Client: My target is the uncharacterized isomerase mll1393 from Mesorhizobium japonicum.

Target sequence: MQTRNYLLYDVFTTERLAGNPLAVVLDCKGLDTIAMQAIAREFNLSETVFVLPPDNPKHKNRIRIFTPDYEMPFAGHPTVGSAIALAELAGESGAGIFVLEENIGPVRCAVSRHDGAAFAEFDLAKLPEPLQLEADPQAIGAALGLAPHEIGFENHRVAFWSAGVPYVTIPVANLEAAGRIRLDNQAWSELAPRKSEWAFASPYVYCRETVNHESAFHVRMIVPGTPSYEDPATGSAAAAFAGAIMHFDAPTDGISQLWIEQGLEMGRPSRIRLELTVQGGKLASARIGGHAVKVADGKLFI

Starting nanobody: ELQLVESGGGLVQAGGSLTVSCAASGFMFNRTVMGWSRQAPGKERELVAGISSGGDTYYADTVKGRFTISRDNAKNTLYLQMNSLKPEDTAMYYCARDNYGKYYYPRFDHWGQGTQVTVSG

The predicted pose of the binder on its target:
Amino acid sequence: MQTRNYLLYDVFTTERLAGNPLAVVLDCKGLDTIAMQAIAREFNLSETVFVLPPDNPKHKNRIRIFTPDYEMPFAGHPTVGSAIALAELAGESGAGIFVLEENIGPVRCAVSRHDGAAFAEFDLAKLPEPLQLEADPQAIGAALGLAPHEIGFENHRVAFWSAGVPYVTIPVANLEAAGRIRLDNQAWSELAPRKSEWAFASPYVYCRETVNHESAFHVRMIVPGTPSYEDPATGSAAAAFAGAIMHFDAPTDGISQLWIEQGLEMGRPSRIRLELTVQGGKLASARIGGHAVKVADGKLFI
Amino acid sequence: ELQLVESGGGLVQAGGSLTVSCAASGFMFNRTVMGWSRQAPGKERELVAGISSGGDTYYADTVKGRFTISRDNAKNTLYLQMNSLKPEDTAMYYCARDNYGKYYYPRFDHWGQGTQVTVSG
Repeated sequence: MQTRNYLLYDVFTTERLAGNPLAVVLDCKGLDTIAMQAIAREFNLSETVFVLPPDNPKHKNRIRIFTPDYEMPFAGHPTVGSAIALAELAGESGAGIFVLEENIGPVRCAVSRHDGAAFAEFDLAKLPEPLQLEADPQAIGAALGLAPHEIGFENHRVAFWSAGVPYVTIPVANLEAAGRIRLDNQAWSELAPRKSEWAFASPYVYCRETVNHESAFHVRMIVPGTPSYEDPATGSAAAAFAGAIMHFDAPTDGISQLWIEQGLEMGRPSRIRLELTVQGGKLASARIGGHAVKVADGKLFI
Repeated sequence: ELQLVESGGGLVQAGGSLTVSCAASGFMFNRTVMGWSRQAPGKERELVAGISSGGDTYYADTVKGRFTISRDNAKNTLYLQMNSLKPEDTAMYYCARDNYGKYYYPRFDHWGQGTQVTVSG
């Protein structure tokens, strides 16, 4: 009998049917890469996680992370969601720290309760770095359907940042401007920097005005294509965005915790917590964190 | 309007060579990842080769060392040089382009009408 239990979690949310969905497939010893890829395609979510025994017995588990089309070495919402799912499955309701083995290496996860819901966070393996942006910032705004005066706020300007995956970080004037963006794929393809030989970097639109007063920023992330895809909550983009925050806002030394709201326009409200540790005016470390909530469980017949 | 027009297909003896080409229009060819896919009768379409705007190439294992993809950005033309052809290379060959830089790896969602390559012997 070829069955596997799975869990479905919504990540970066305290409410079901919001955030970024994650499938967590349990007890995956004996599944090969082809089978894992086929199962990830079946779920057709941003990512599916496959839980394996750890190589190091002191670690919690090994996980493998797949999009419908290929395997990832690491990804943000799968790490947060898996950490919470595995802690809850083990009956662990209090604070804890454990290691998930990922293809990029061991990832130290802290799980706790925050505001009455399960919360997890992990340290960034790579801090954000600036990249050269050769595209005209006004042309970038036009590719989003925005006028020149709607691009930028305060001292924030269009920039290009990466903490592993690069994003074009695009400040816009307010929520009204953010709500009207519409990606022109043709225009974007003519001006966008690449994130690889095969792909263009995605726009990451942000403004200081927020829907939730607890949020520091309102953001949207759109993957180009026909059709384009708006992601509900993008951990790798928040990691890159930490660079823009450090550069333009220059937080003082110490620990800053920021909530970033995303996914509101596409109907899956999400919240990502970004923690910045600043020493000597430089970013010494950063964490990505958030809540997750169980939505469903079931059994795969494979 | 976006157009991909393949040509150069035909009948060829096993062990022989053939070049197919694709004329592209309606988009910025020099910024677009291009490729070739093929579909044999009764089989699903499969990726054969891809080439990035910067000239990096990808080949399916079944054609490595025998096929060469290239592009001429001045002429908006894509080529596939096929050497050491085998009967299993018989297929409709499609010029393909990327989906506005959506994918992190060679993947194509847009194709031309195709050109038939038949390898006998």

Consultant: Every structure and effect on binding here comes from computation, not experiment.

Client: Numbering sequentially along each chain, what does p.Asn99Tyr with p.Tyr104Ser do in the nanobody's CDR3?

Consultant: This design is predicted to bind far worse than the start. Asn99 hydrogen-bonds to the side chain and backbone of target Thr226, while Tyr104 rests against target Tyr70 and Lys195. Either loss could matter, but the variant cannot be placed reliably.

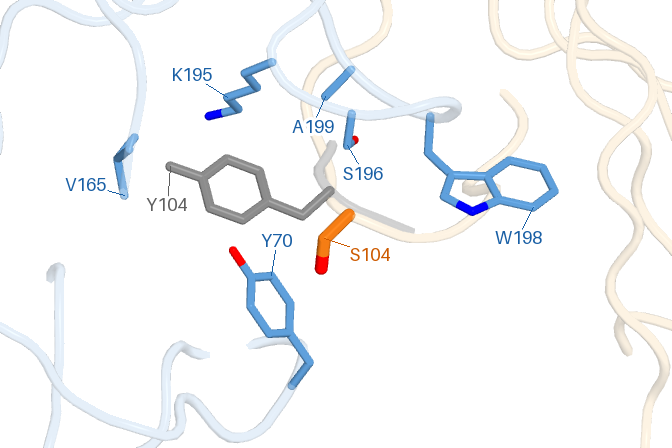
The p.Tyr104Ser replacement, old side chain gray and new orange, with target residues including Tyr70 and Lys195 in blue. Here and below, any dashes link polar atoms that lie close in one sampled model; only those that persist from model to model count as bonds in the text.

Client: What about p.Arg31Ile in CDR1?

Consultant: It is predicted to weaken binding greatly. Arg31 hydrogen-bonds to the target backbone at Ser189, Glu190 and Ala192, where a helix ends. The new pose is uncertain, but isoleucine's side chain cannot donate those bonds, which probably explains the drop.

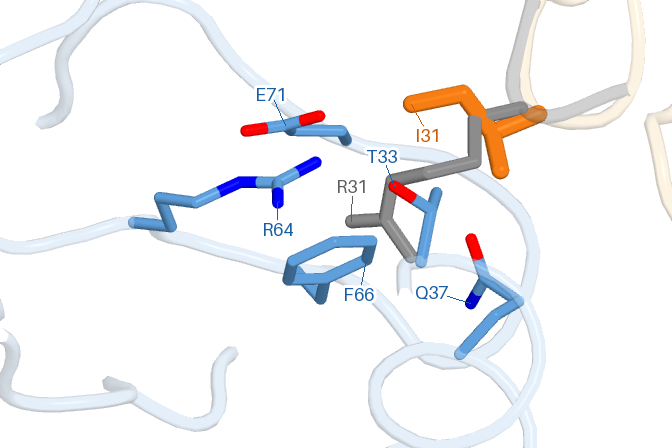
The p.Arg31Ile replacement, old binder overlaid on the new pose, with target Gln37, Arg64 and Phe66.

Client: And p.Gly50Val in CDR2?

Consultant: Predicted binding is much worse. Gly50 only grazes target Trp198. A branched side chain may not fit there, though no dependable pose shows this.

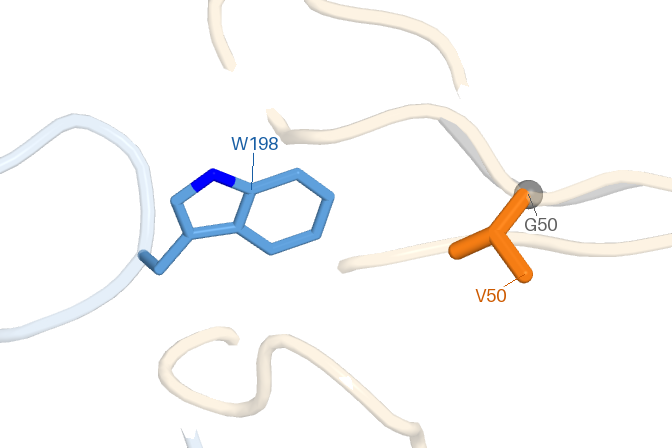
The p.Gly50Val replacement, old binder overlaid on the new pose, with target Trp198.

Client: How does p.Met28Lys with p.Val33Ala fare in CDR1?

Consultant: The pair is predicted to improve binding, making this the best design so far. Position 28 still lies against target Glu190, and position 33 against target Trp198. Elsewhere, binder Lys102 gains a hydrogen bond to the backbone of target Pro227, and binder Phe108 meets Trp198. Lysine may complement the glutamate's charge, and alanine may give the tryptophan room, but their contributions cannot be separated.

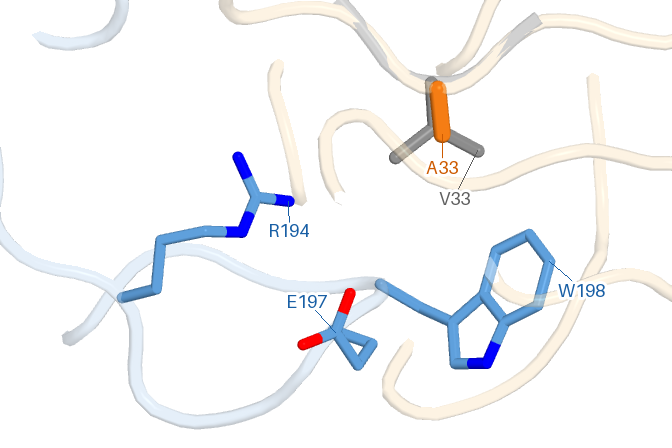
The p.Val33Ala replacement with target Arg194, Glu197 and Trp198.

Client: From that design, what about p.Lys28Met with p.Ser53Asn?

Consultant: Together they are predicted to impair binding severely. Methionine removes the positive charge beside target Glu190, and asparagine enlarges a CDR2 residue that lightly contacts target Arg194 and Glu197. Without a trustworthy pose, the cause stays open.

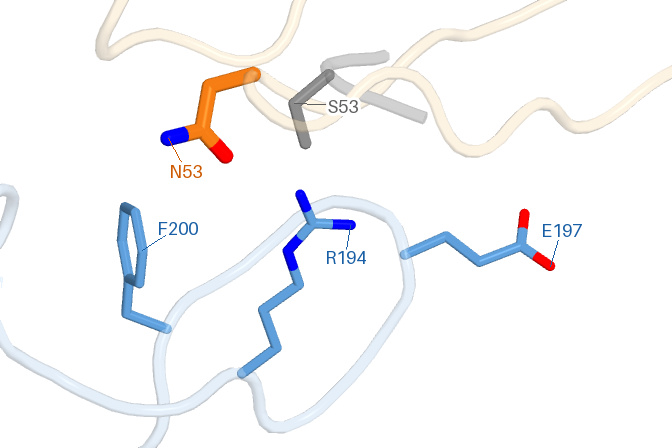
The p.Ser53Asn replacement with target Arg194, Glu197 and Phe200.

Client: What does p.Gly101Ala do in CDR3?

Consultant: That design is predicted to bind far worse. Gly101 makes a backbone-to-backbone hydrogen bond with target Phe200. Alanine's contacts are uncertain, but even a methyl group may obstruct this close approach or disfavor the loop's shape.

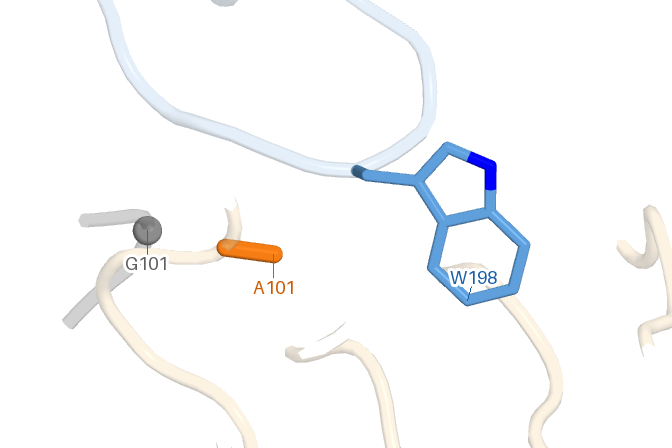
The p.Gly101Ala replacement, old binder overlaid on the new pose, with target Trp198.

Client: And p.Lys28Met with p.Asp98Glu?

Consultant: Much weaker binding is predicted, with no reliable placement. The lysine beside target Glu190 is lost again, while Asp98 in CDR3, which just brushes target Trp198, becomes longer with the same charge. These contacts do not explain so large a drop.

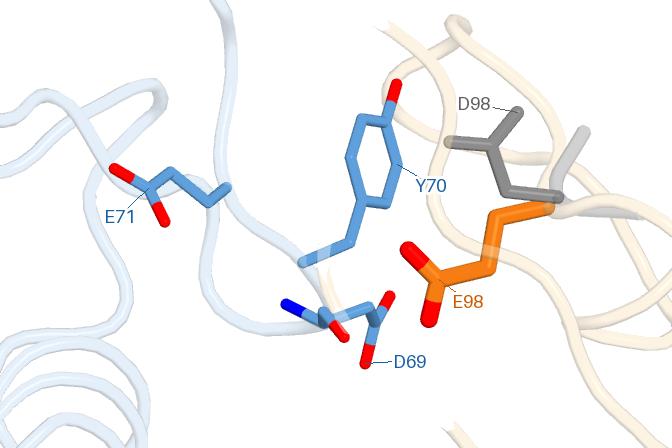
The p.Asp98Glu replacement, old binder overlaid on the new pose, with target Asp69, Tyr70 and Glu71.

Client: What happens with p.Asn99Ser alone?

Consultant: It is predicted to weaken binding sharply. Asn99 sits against target Gly225 and bonds to Thr226. Serine is also polar but may be too short to make those bonds, although the pose is too doubtful to tell.

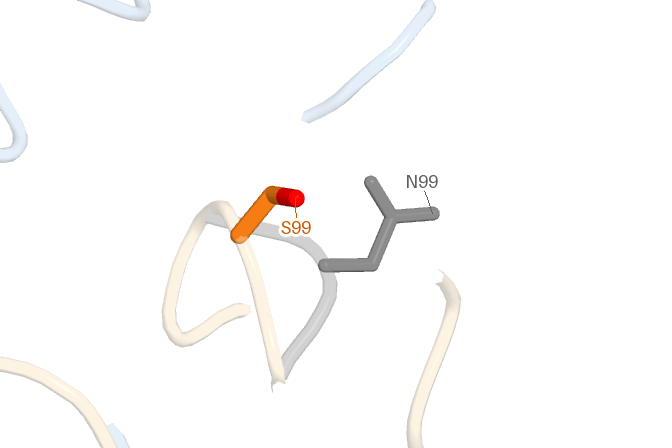
The p.Asn99Ser replacement, old binder overlaid on the new pose, with no target residue near enough to draw.

Client: How about p.Asp56Gln in CDR2?

Consultant: This is predicted to strengthen binding slightly and becomes the best design so far. Asp56 puts a negative charge close to target Glu197. Neutral glutamine keeps the contact and presumably relieves the repulsion, though binder Phe108 loses its contact with target Trp198.

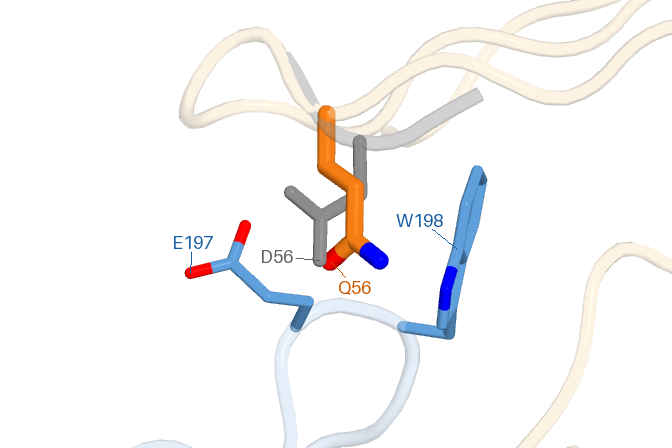
The p.Asp56Gln replacement with target Glu197 and Trp198.

Client: Building on that, what of p.Gln56Asn with p.Lys102His?

Consultant: The design is predicted to bind much worse, even though Asn56 adds a hydrogen bond to target Glu197. Lys102 skims the target loop around Pro224, whereas His102 lies against target Asp69 and Tyr70. Binder Asn99 gains bonds to target Gln186 and Ser189 but leaves Gly225 and the Thr226 backbone, and binder Arg31 parts from target Phe200. This suggests a shifted fit for which the new bonds do not compensate.

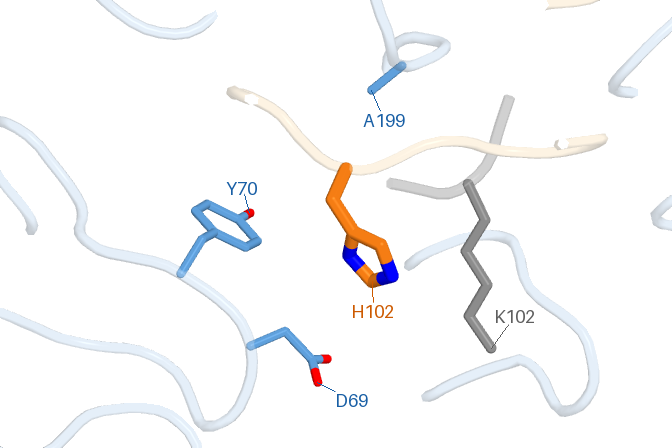
The p.Lys102His replacement, old binder overlaid on the new pose, with target Asp69, Tyr70 and Ala199.

Client: And p.Lys102His with p.Tyr103Trp?

Consultant: They are predicted to impair binding heavily. Tyr103 has only marginal contact with target Asp69, Trp198 and Ala199, and neither new ring can be located with confidence. Histidine at 102 is a suspect in both designs, but neither isolates it.

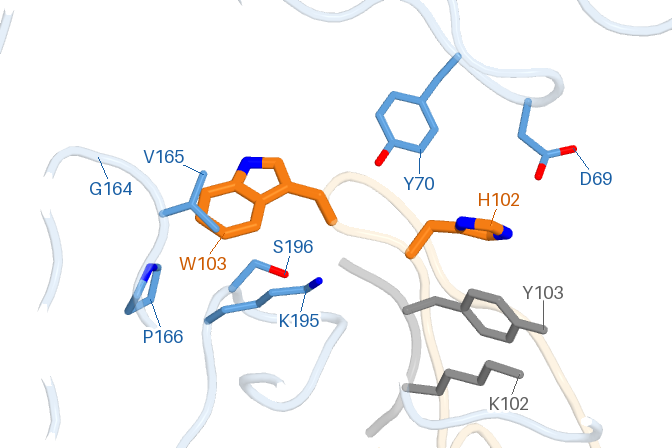
The p.Tyr103Trp and p.Lys102His replacements, old binder overlaid on the new pose, with target Asp69, Tyr70 and Lys195.

Client: What about p.Asn99Ala with p.Gly101Val?

Consultant: Binding is predicted to be far worse. Alanine cannot make asparagine's bonds to target Thr226, and valine may crowd the backbone pairing with target Phe200. The pose is unreliable, but the result agrees with the single replacements at both positions.

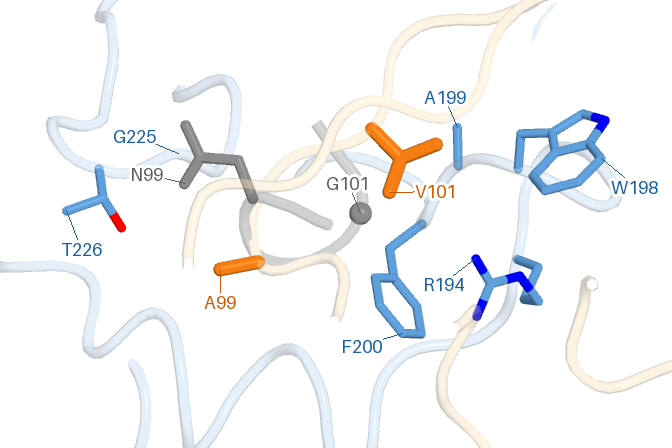
The p.Gly101Val and p.Asn99Ala replacements with target Phe200, Gly225 and Thr226.

Client: How does p.Lys102Arg with p.Tyr104Asp fare?

Consultant: This design is predicted to bind better, and both replacements are kept. Where lysine makes only glancing contact, Arg102 settles against target Pro224 and Gly225 and hydrogen-bonds to the backbone of Pro224 and Pro227. Its guanidinium group is well suited to bridging carbonyls. Asp104 trades tyrosine's contact with target Lys195 for a hydrogen bond to Ser196. Either replacement, or both, could supply the gain.

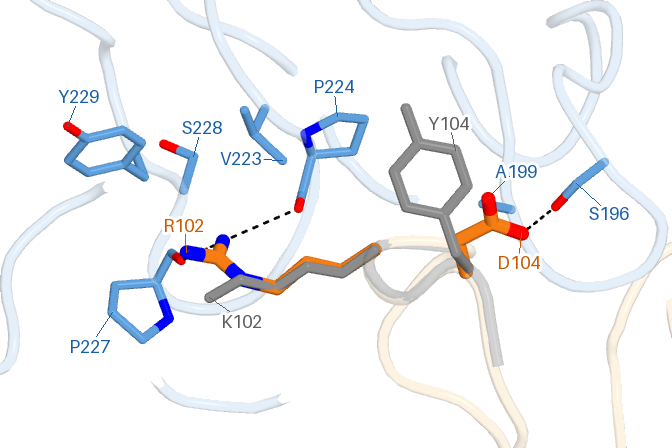
The p.Lys102Arg and p.Tyr104Asp replacements with target Ser196, Pro224 and Pro227.

Client: And p.Lys28His with p.Gly101Pro?

Consultant: Against the best design so far, they are predicted to weaken binding greatly, leaving no credible pose. Histidine offers less positive charge to target Glu190. Proline restricts the backbone and lacks an amide hydrogen, so it may disrupt the pairing with target Phe200.

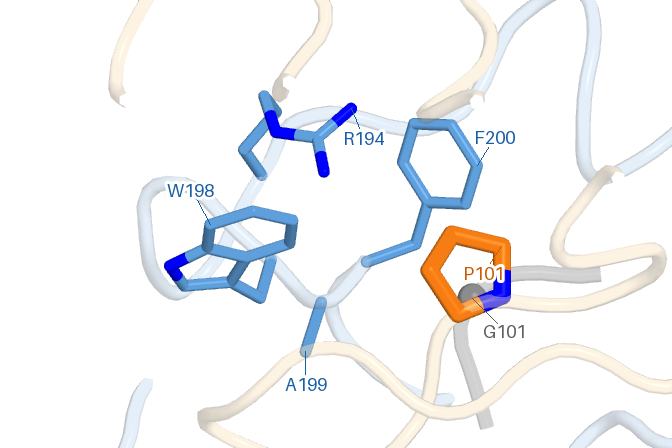
The p.Gly101Pro replacement with target Trp198, Ala199 and Phe200.

Client: Which design ranks highest overall?

Consultant: The one carrying p.Met28Lys, p.Val33Ala, p.Asp56Gln, p.Lys102Arg and p.Tyr104Asp, which is predicted to bind far better than the start, with a confidently modelled interface.

Its sequence: ELQLVESGGGLVQAGGSLTVSCAASGFKFNRTAMGWSRQAPGKERELVAGISSGGQTYYADTVKGRFTISRDNAKNTLYLQMNSLKPEDTAMYYCARDNYGRYDYPRFDHWGQGTQVTVSG

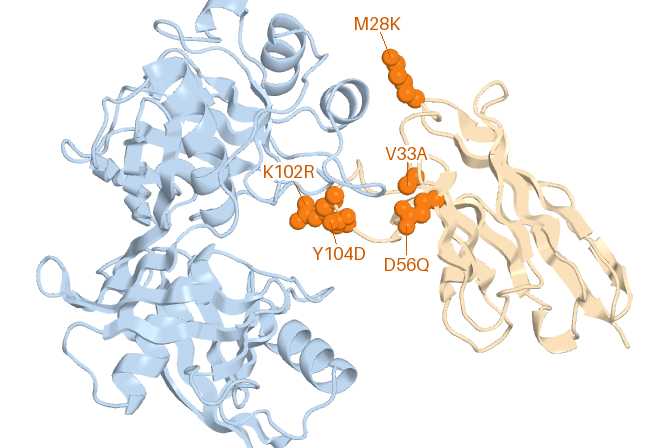
The whole final complex, target pale blue and binder pale orange, with side chains that differ from the start as orange spheres.

Client: What does this target want from a binder?

Consultant: The predictions favor hydrogen bonds to its backbone: from Arg31 to the helix end around target Glu190, from Asn99 to target Thr226, and from Gly101 to target Phe200. Arg102 extends that pattern, though its support comes jointly with Asp104.

Around these, they favor Lys28 by target Glu190 together with a small Ala33 by Trp198, and, slightly, neutral Gln56 by Glu197. Binder Ser52, Tyr100, Tyr105 and Pro106 also make contacts, and Arg107 forms a salt bridge with target Asp69, but no design tests them.

They argue against giving positions 50 or 101 a side chain, stripping the hydrogen-bond donors from 31, shortening 99, and, less certainly, putting histidine at 102.